A binder for this site on the PRC barrel domain of ribosome maturation factor RimM, from Thermobifida fusca, faces a mixed surface. The site consists largely of strands, where acidic side chains lie among aliphatic ones and backbone groups are available for hydrogen bonding. Covering the nonpolar parts risks stripping water from nearby carboxylates without giving them a partner. Each effect reported here rests on a computed assessment of a predicted structure, and nothing was measured.

Target sequence: PDEFHDHELIGLRVETVDGEAVGEVVDVLHHAQDMLVVSGEKGSEVLVPFVRELVPDVDTAAGRVVIDPPPGL

Starting nanobody (VHH) sequence: QVQLVESGGGLVRTGGSLRLSCAASGSIDSGYLFKWYRQAPGLQREWIATITSSGRVHYASSVEGRFTGSRENEETVYLYLNNLEPEDTAVYYCEVRDIFTGVSYWGQGTQVTVSS

A model of the two together, with the target as the first chain:
Amino acid sequence: PDEFHDHELIGLRVETVDGEAVGEVVDVLHHAQDMLVVSGEKGSEVLVPFVRELVPDVDTAAGRVVIDPPPGL
Amino acid sequence: QVQLVESGGGLVRTGGSLRLSCAASGSIDSGYLFKWYRQAPGLQREWIATITSSGRVHYASSVEGRFTGSRENEETVYLYLNNLEPEDTAVYYCEVRDIFTGVSYWGQGTQVTVSS
């Protein structure tokens, strides 16, 4: 994906392409690939690979990240 | 293996404050999340906060503004409980979760009792 510093991503609210709230970005991991750690309601978490297919939109000015997870994720 | 010990619980009056600690032993790295939960008798366990390796804290709405989480280091996190009310009475638990494997480790809990 585009070049973003971790601190620009942490704190952004996360929604699906359908507008469903998922949570907020609480960490960015740099292992085999870059991953967003999204913390949601009731203590859930989701790992989202930071690639255009799964993260089609990042709007730091609006404080929002849009994800498009495959079904069953 | 990861082993967790919570501490810092006790008896406090309404309006009082406590600091809870969770100390982990074993191999902890950036792929681990610390989480705080509480459970009052007869109720379901309630998520309170998630603390990441970067120190970011995500709070449940029920406690936001009153409770503060922090990370001392890779093995230790705190939960500061302020403006305590009798409904905050519960056993408070720490979980460490490996987000890549989904494996969780839990402490035995520390009792918080808030008297009116």
């Amino acid at each position: 994906p585009d070049e973003f510093h971790d601190h620009e991503l942490i704190g952004l609210r996360v929604e699906t392409v359908d507008g469903e709230a998922v949570g907020e970005v609480v960490d960015v991991l740099h292992h085999a690939q870059d991953m967003l750690v999204v913390s949601g309601e009731k203590g859930s978490e989701v790992l989202v690979p930071f690639v255009r297919e799964l993260v089609p939109d990042v709007d730091t000015a609006a404080g929002r990240v849009v994800i498009d997870p495959p079904p069953g994720l | 293996q990861v082993q967790l010990v919570e501490s810092g619980g006790g008896l406090v009056r309404t309006g009082g404050s406590l600091r809870l600690s969770c100390a982990a032993s074993g191999s902890i790295d950036s792929g681990y999340l610390f989480k705080w939960y509480r459970q009052a008798p007869g109720l379901q366990r309630e998520w309170i906060a998630t603390i990441t390796s970067s120190g970011r804290v995500h709070y449940a709405s029920s406690v936001e503004g009153r409770f503060t989480g922090s990370r001392e280091n890779e093995e230790t996190v705190y939960l500061y409980l302020n403006n305590l009310e009798p409904e905050d009475t519960a056993v408070y638990y720490c979980e460490v979760r490996d987000i890549f494997t989904g494996v969780s480790y839990w402490g035995q809990g520390t009792q918080v009792t808030v008297s009116s």

Numbering runs sequentially along each chain and follows no antibody scheme. The starting nanobody met the target with all three CDR loops and with its framework residue Trp47. It served as the initial working design, and each new design was made from, and compared with, the working design of the time.

The first design combined T52Y and R56I in CDR2. Thr52 had rested against target Val26 and Asp27 and hydrogen-bonded to the Val26 backbone, while Arg56 had touched Ile10 and Val26 and formed a salt bridge with Glu24. The pair was predicted to be neutral and was not kept. Tyr52 reached target Val26, Val37 and Glu45 and hydrogen-bonded to Ser39 and Glu45, and Ile56 retained the nonpolar contacts. Binder Ser54 gained a backbone bond to target Asp27, but the Val26 bond, the salt bridge and several contacts of binder His58 disappeared. Gains and losses may have cancelled.

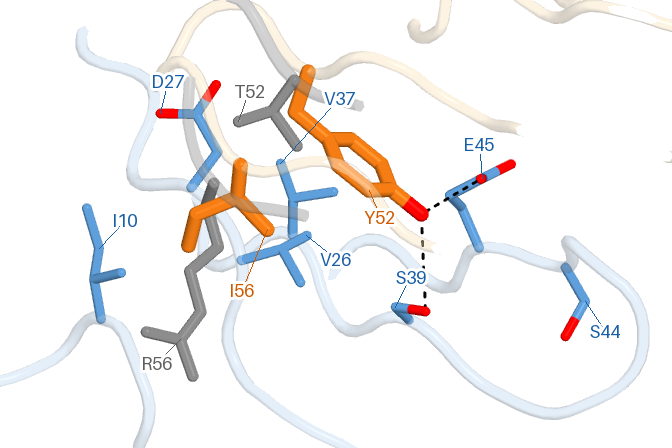
T52Y and R56I are shown near target Ile10, Val26, Asp27, Val37, Ser39 and Glu45, with old side chains gray, new ones orange and target residues blue. Throughout, dashed lines are the polar contacts of just the one model drawn; the text goes by what most predictions agree on, which may be fewer bonds.

T50D placed a carboxylate at a CDR2 position where threonine had only grazed target Ser39. This design ranked far worse, and no reliable complex emerged. A negative charge may be hard to bury so near an acidic surface.

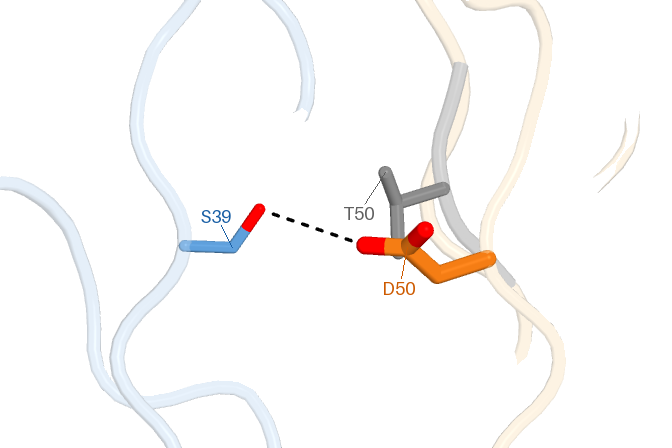
T50D is shown beside target Ser39.

Two other CDR2 mutations, S53Q and V57E, were tried together. Ser53 had hydrogen-bonded to target Asp27, and Val57 had lain at the fringe of Glu24. The design came out behind in the prediction. Gln53 merely brushed target Asp27 and Leu29, and Glu57 found no lasting partner. Although binder Ser54 picked up a bond to Asp27, Arg56 and His58 lost their hold on target Glu24, and His58 its bond to the Ser39 backbone. The added acid may have unsettled these neighbours, but neither mutation was isolated.

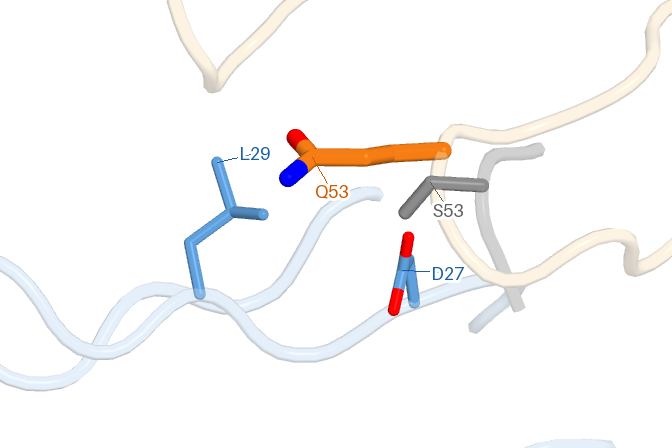
S53Q is shown with target Asp27 and Leu29.

H58V in CDR2 was paired with R97S in CDR3. His58 had lain against target Glu24, Ser39 and Gly40, bonding to both the side chain and backbone of Ser39, and Arg97 had formed a salt bridge with Glu45. The combination was predicted to be strongly deleterious. It gave no dependable binding geometry, plausibly because two polar anchors were removed at once.

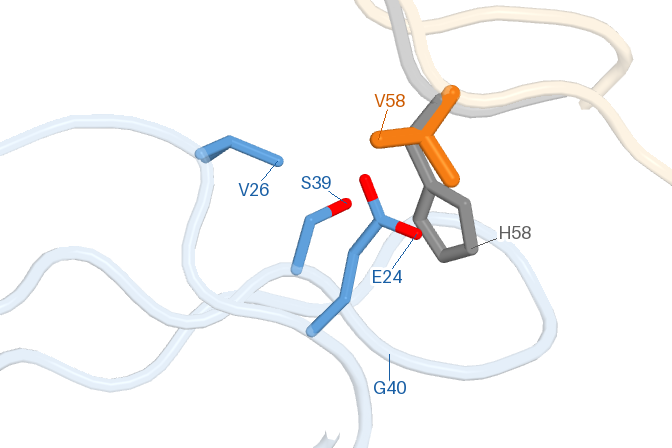
H58V, laid onto the working design's pose, is shown with target Glu24, Val26, Ser39 and Gly40.

F100I altered the CDR3 residue whose ring covered target Leu29, His31 and Leu47. The mutation was predicted to impair binding. Ile100 reached only Leu29, which suggested that a shorter, branched side chain could not span the patch despite being hydrophobic.

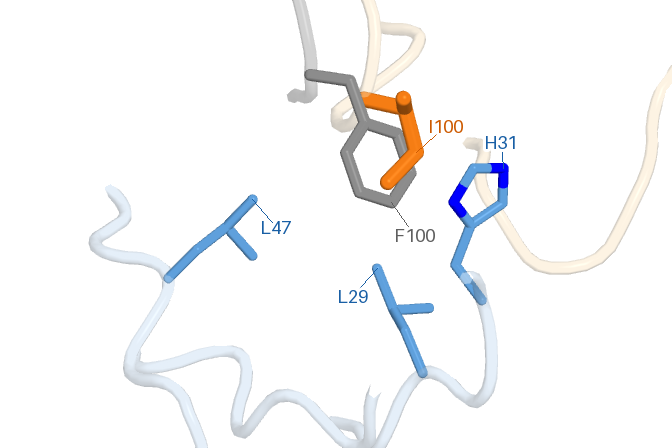
F100I is shown with target Leu29, His31 and Leu47.

F100T exchanged the same ring, with the same partners, for a small polar side chain. It also ranked worse. Thr100 made only glancing contact with target Leu29, again pointing to a need for a broad nonpolar surface here.

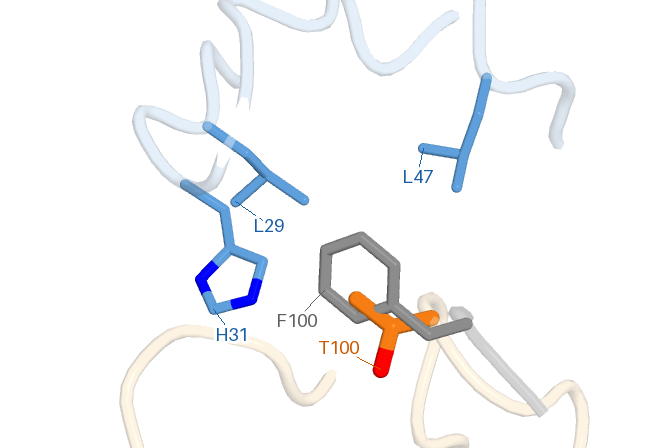
F100T is shown with target Leu29, His31 and Leu47.

T52I replaced the CDR2 threonine that touched target Val26 and Asp27 and bonded to the Val26 backbone. The design fell far behind in the prediction. Ile52 kept both packing contacts but had no hydroxyl, probably leaving a backbone group covered and unpaired. Tyr52 had also lost this bond, but had formed others that isoleucine could not.

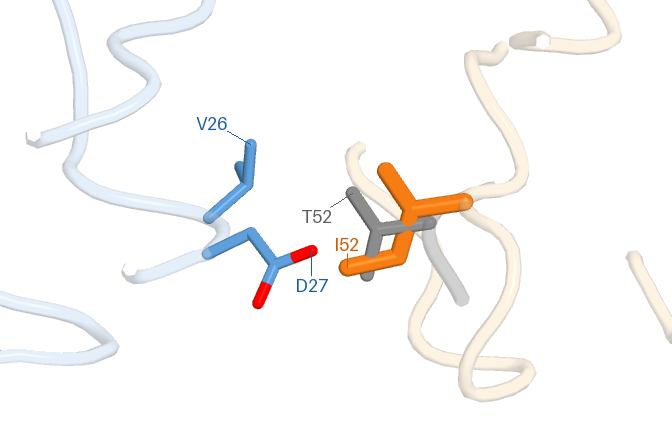
T52I is shown with target Val26 and Asp27.

In CDR1, S30D changed a serine that had made slight contact with target Leu29. This mutation was predicted to be beneficial and entered the working design. Asp30 settled against Leu29 and hydrogen-bonded to target His31, while binder Ile99 lost its contact with Leu29. The carboxylate probably suited this spot because it faced a histidine able to donate a hydrogen bond.

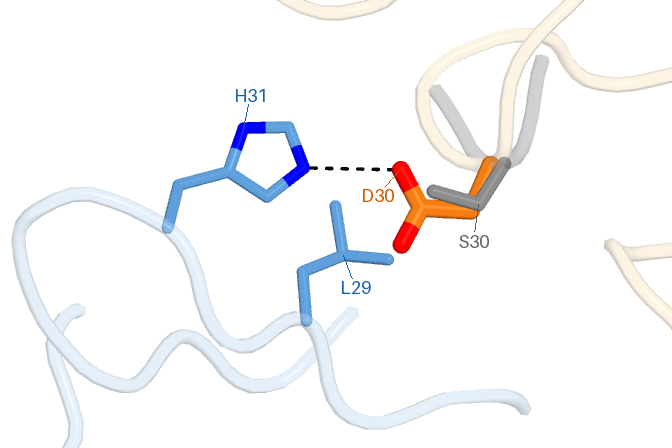
S30D is shown with target Leu29 and His31.

T50V swapped a hydroxyl for a methyl group on the CDR2 threonine bordering target Ser39. The resulting design ranked worse. Val50 grazed Ser39 just as threonine had, so the contacts did not explain the difference, although both substitutions here were consistent with a preference for an uncharged polar group.

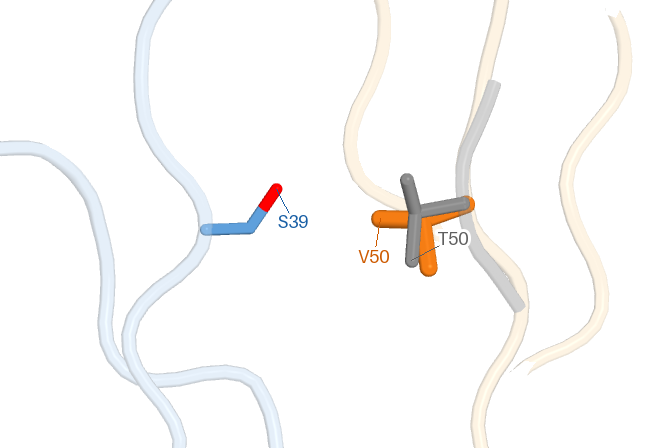
T50V is shown beside target Ser39.

K35R in CDR1 was combined with S53R in CDR2. Lys35 had formed a salt bridge with target Glu45 and a hydrogen bond to the Gly43 backbone, and Ser53 now bonded to Asp27 through both its side chain and backbone. The pair was predicted to impair binding severely, and the nanobody could not be placed with confidence. Extra positive charge was evidently not enough. The bulkier guanidinium may have fitted poorly in place of lysine, though Arg53 could equally have contributed.

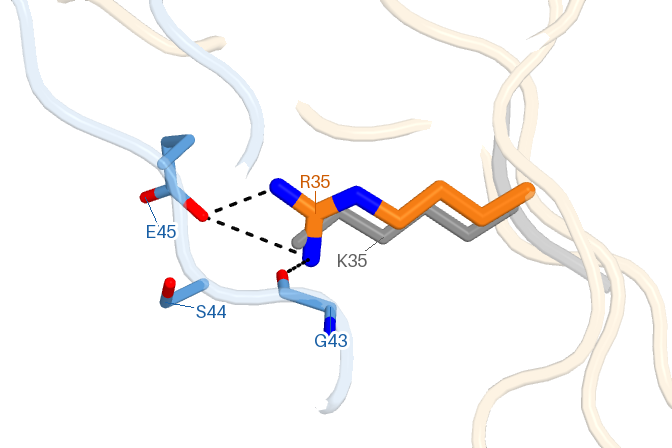
K35R is shown with target Gly43, Ser44 and Glu45.

S53W alone put an indole in place of the serine bonded to target Asp27. The ranking was essentially unchanged, and the working design kept its serine. Trp53 only skimmed Asp27, but binder Ser54 gained a backbone bond to that residue. Position 53 thus seemed to tolerate bulk, perhaps because its neighbour could take over the bonding.

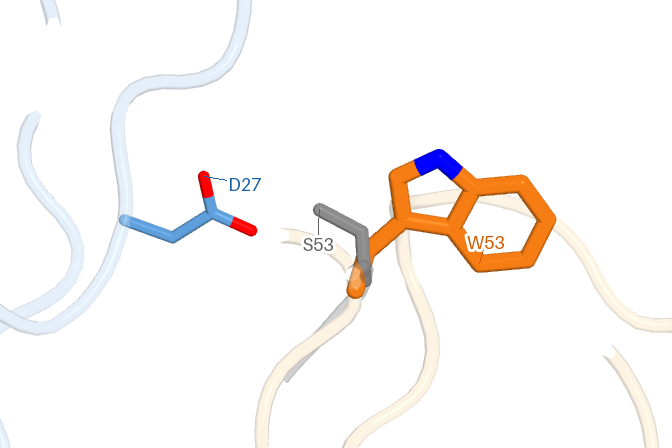
S53W is shown beside target Asp27.

The next design carried D30S in CDR1 and D98S in CDR3. Asp30 had touched target Leu29 and bonded to His31, whereas Asp98 had no persistent contact with the target. It came out behind in the prediction. Ser30 made only faint contacts with target Asp27, Leu29 and His31, and binder Arg97 and Ile99 no longer packed against Glu45. Losing the His31 bond was a likely cause, given the earlier S30D result, but Asp98 may also have helped shape CDR3.

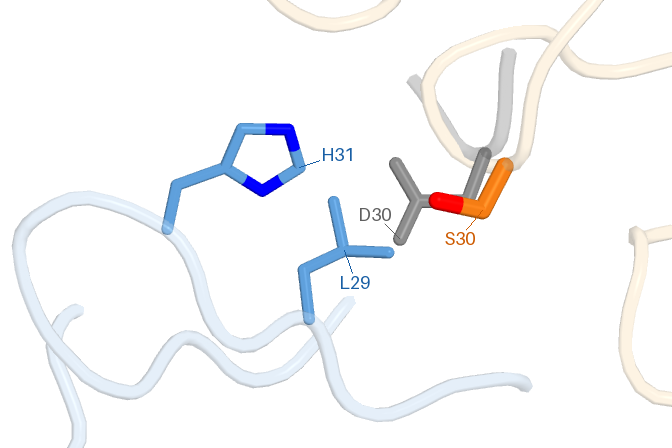
D30S is shown with target Leu29 and His31.

H58Y enlarged the CDR2 ring that lay against target Glu24, Ser39 and Gly40 and hydrogen-bonded to Ser39. The mutation was predicted to be highly deleterious, leaving no trustworthy model of the complex. Tyrosine lacks the ring nitrogens of histidine and, like valine before it, probably could not reproduce the bonds to Ser39.

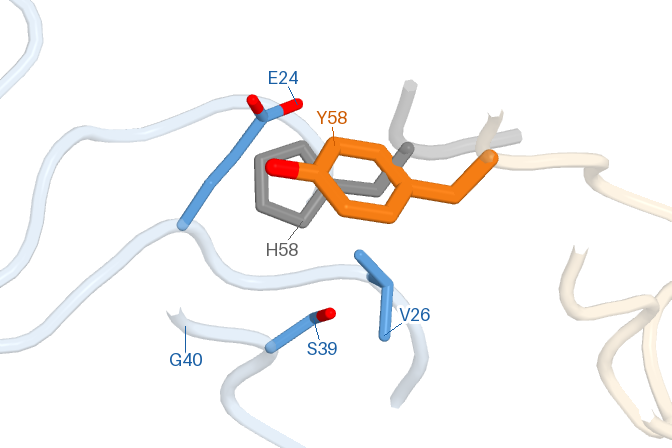
H58Y is shown with target Glu24, Val26, Ser39 and Gly40.

Within CDR3, R97N was tried together with F100I. Arg97 had paired with target Glu45, and Phe100 had covered Leu29, His31 and Leu47. This design ranked far worse and adopted no well-supported position on the target. F100I alone had cost less on the starting sequence, so loss of the salt bridge probably added to the penalty.

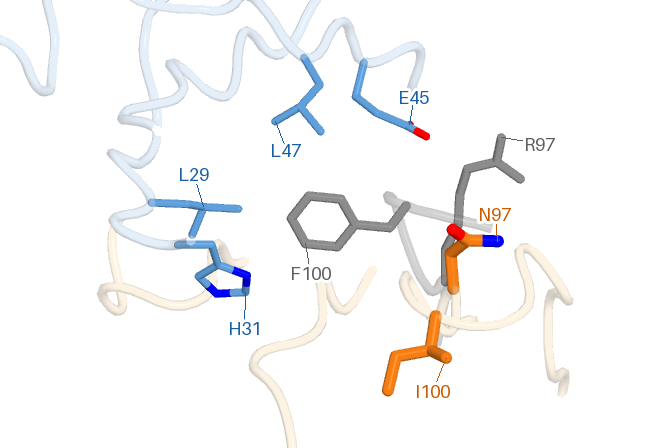
F100I and R97N, laid onto the working design's pose, are shown with target Leu29, His31, Glu45 and Leu47.

D30N and K35Y each removed a charge from CDR1. Asp30 had engaged target Leu29 and His31, and Lys35 had engaged Glu45 and the Gly43 backbone. The prediction put this design far behind, with its binding mode unresolved. Asparagine can still form hydrogen bonds, whereas tyrosine cannot form a salt bridge, so K35Y was the more plausible cause, although it was not tested alone.

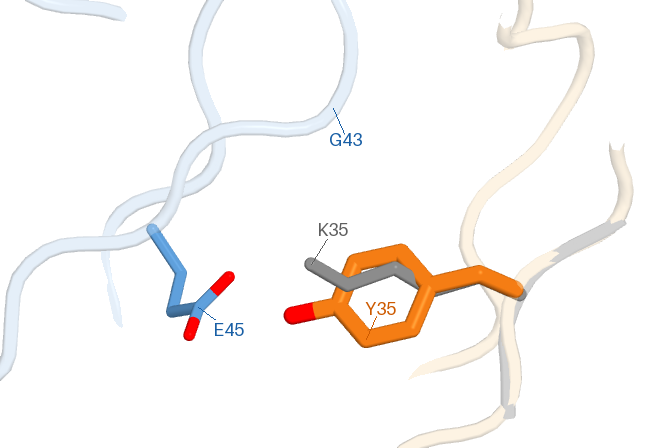
K35Y, laid onto the working design's pose, is shown with target Gly43 and Glu45.

S53W was then combined with R56Y in CDR2. Ser53 had bonded to target Asp27, and Arg56 had touched Ile10 and Val26 while pairing with Glu24. The design came out ahead in the prediction, and both mutations were carried forward. Trp53 again only skimmed Asp27, but Tyr56 spread over target Ile10, Gly11, Glu24 and Val26 and hydrogen-bonded to Glu24. Binder Leu33 and His58 also gained contacts with target Val37 and Val26, respectively. Because S53W alone had been neutral, the gain probably came from tyrosine, which offered both a nonpolar face and a donor for the carboxylate.

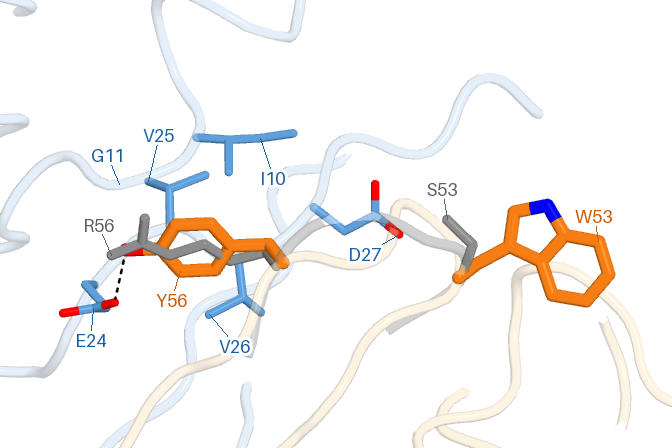
R56Y and S53W are shown with target Ile10, Gly11, Glu24, Val25, Val26 and Asp27.

T52S and V57T made two small changes in CDR2. Thr52 had touched target Val26 and Asp27 and bonded to the Val26 backbone, and Val57 had been marginally in contact with Glu24. The pair was predicted to improve binding and was retained. Ser52 preserved the threonine's interactions, while Thr57 made no stable contact. In the binder, Thr50 now packed against target Ser39, the Trp53 backbone bonded to Asp27, and Ser54 bonded to the Val26 backbone, although Tyr56 lost its packing against Glu24 and His58 its contact with Val26. Removing a methyl group may have let the loop sit closer to the strand, but the two mutations were not separated.

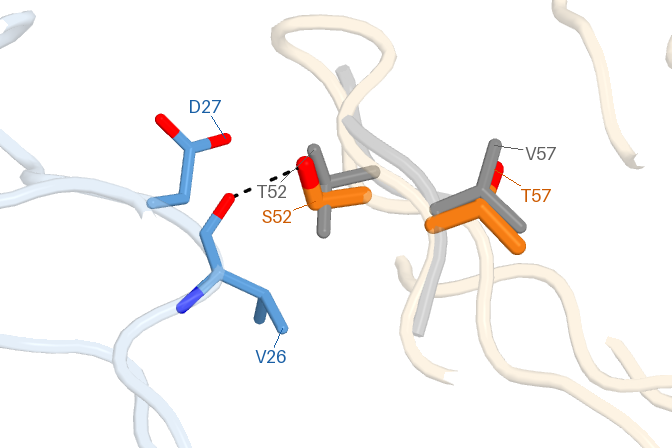
T52S and V57T are shown with target Val26 and Asp27.

That design, carrying S30D, T52S, S53W, R56Y and V57T, was the best overall. It ranked far better than the starting nanobody, and its interface was predicted with confidence.

Final nanobody sequence: QVQLVESGGGLVRTGGSLRLSCAASGSIDDGYLFKWYRQAPGLQREWIATISWSGYTHYASSVEGRFTGSRENEETVYLYLNNLEPEDTAVYYCEVRDIFTGVSYWGQGTQVTVSS

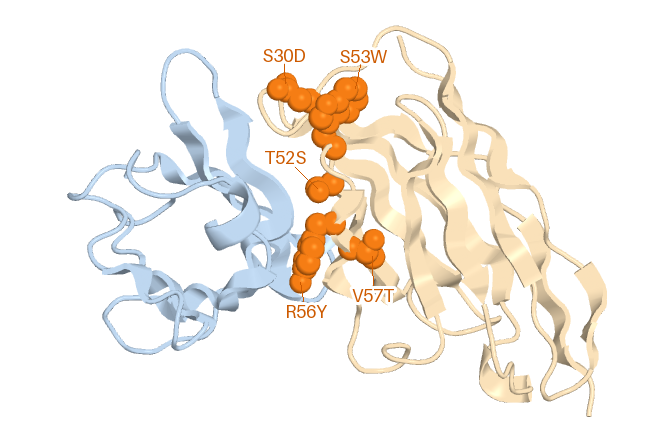
The final complex is shown with the target pale blue, the binder pale orange and the side chains that differ from the start as orange spheres.

Taken together, the predictions favored a binder that gave each polar group on this target a closely fitted partner. Binder Lys35 and Arg97 supplied positive charge to target Glu45, and every design that changed either ranked far worse, though always alongside a second mutation. Binder position 58 called for histidine against target Ser39, position 52 for a small hydroxyl side chain at the Val26 backbone, and position 30 for aspartate beside His31. Aromatic rings suited the nonpolar patches, with binder Phe100 over target Leu29, His31 and Leu47, and Tyr56 over Ile10 and Val26 while bonding to Glu24. Binder Leu33, Trp47, Ser54 and Ile99 also contributed contacts but were never varied, and position 53 accepted either serine or tryptophan. The predictions disfavored replacing binder Thr50 with an acid or with valine, putting isoleucine at 52, enlarging the ring at 58 and shrinking the side chain at 100.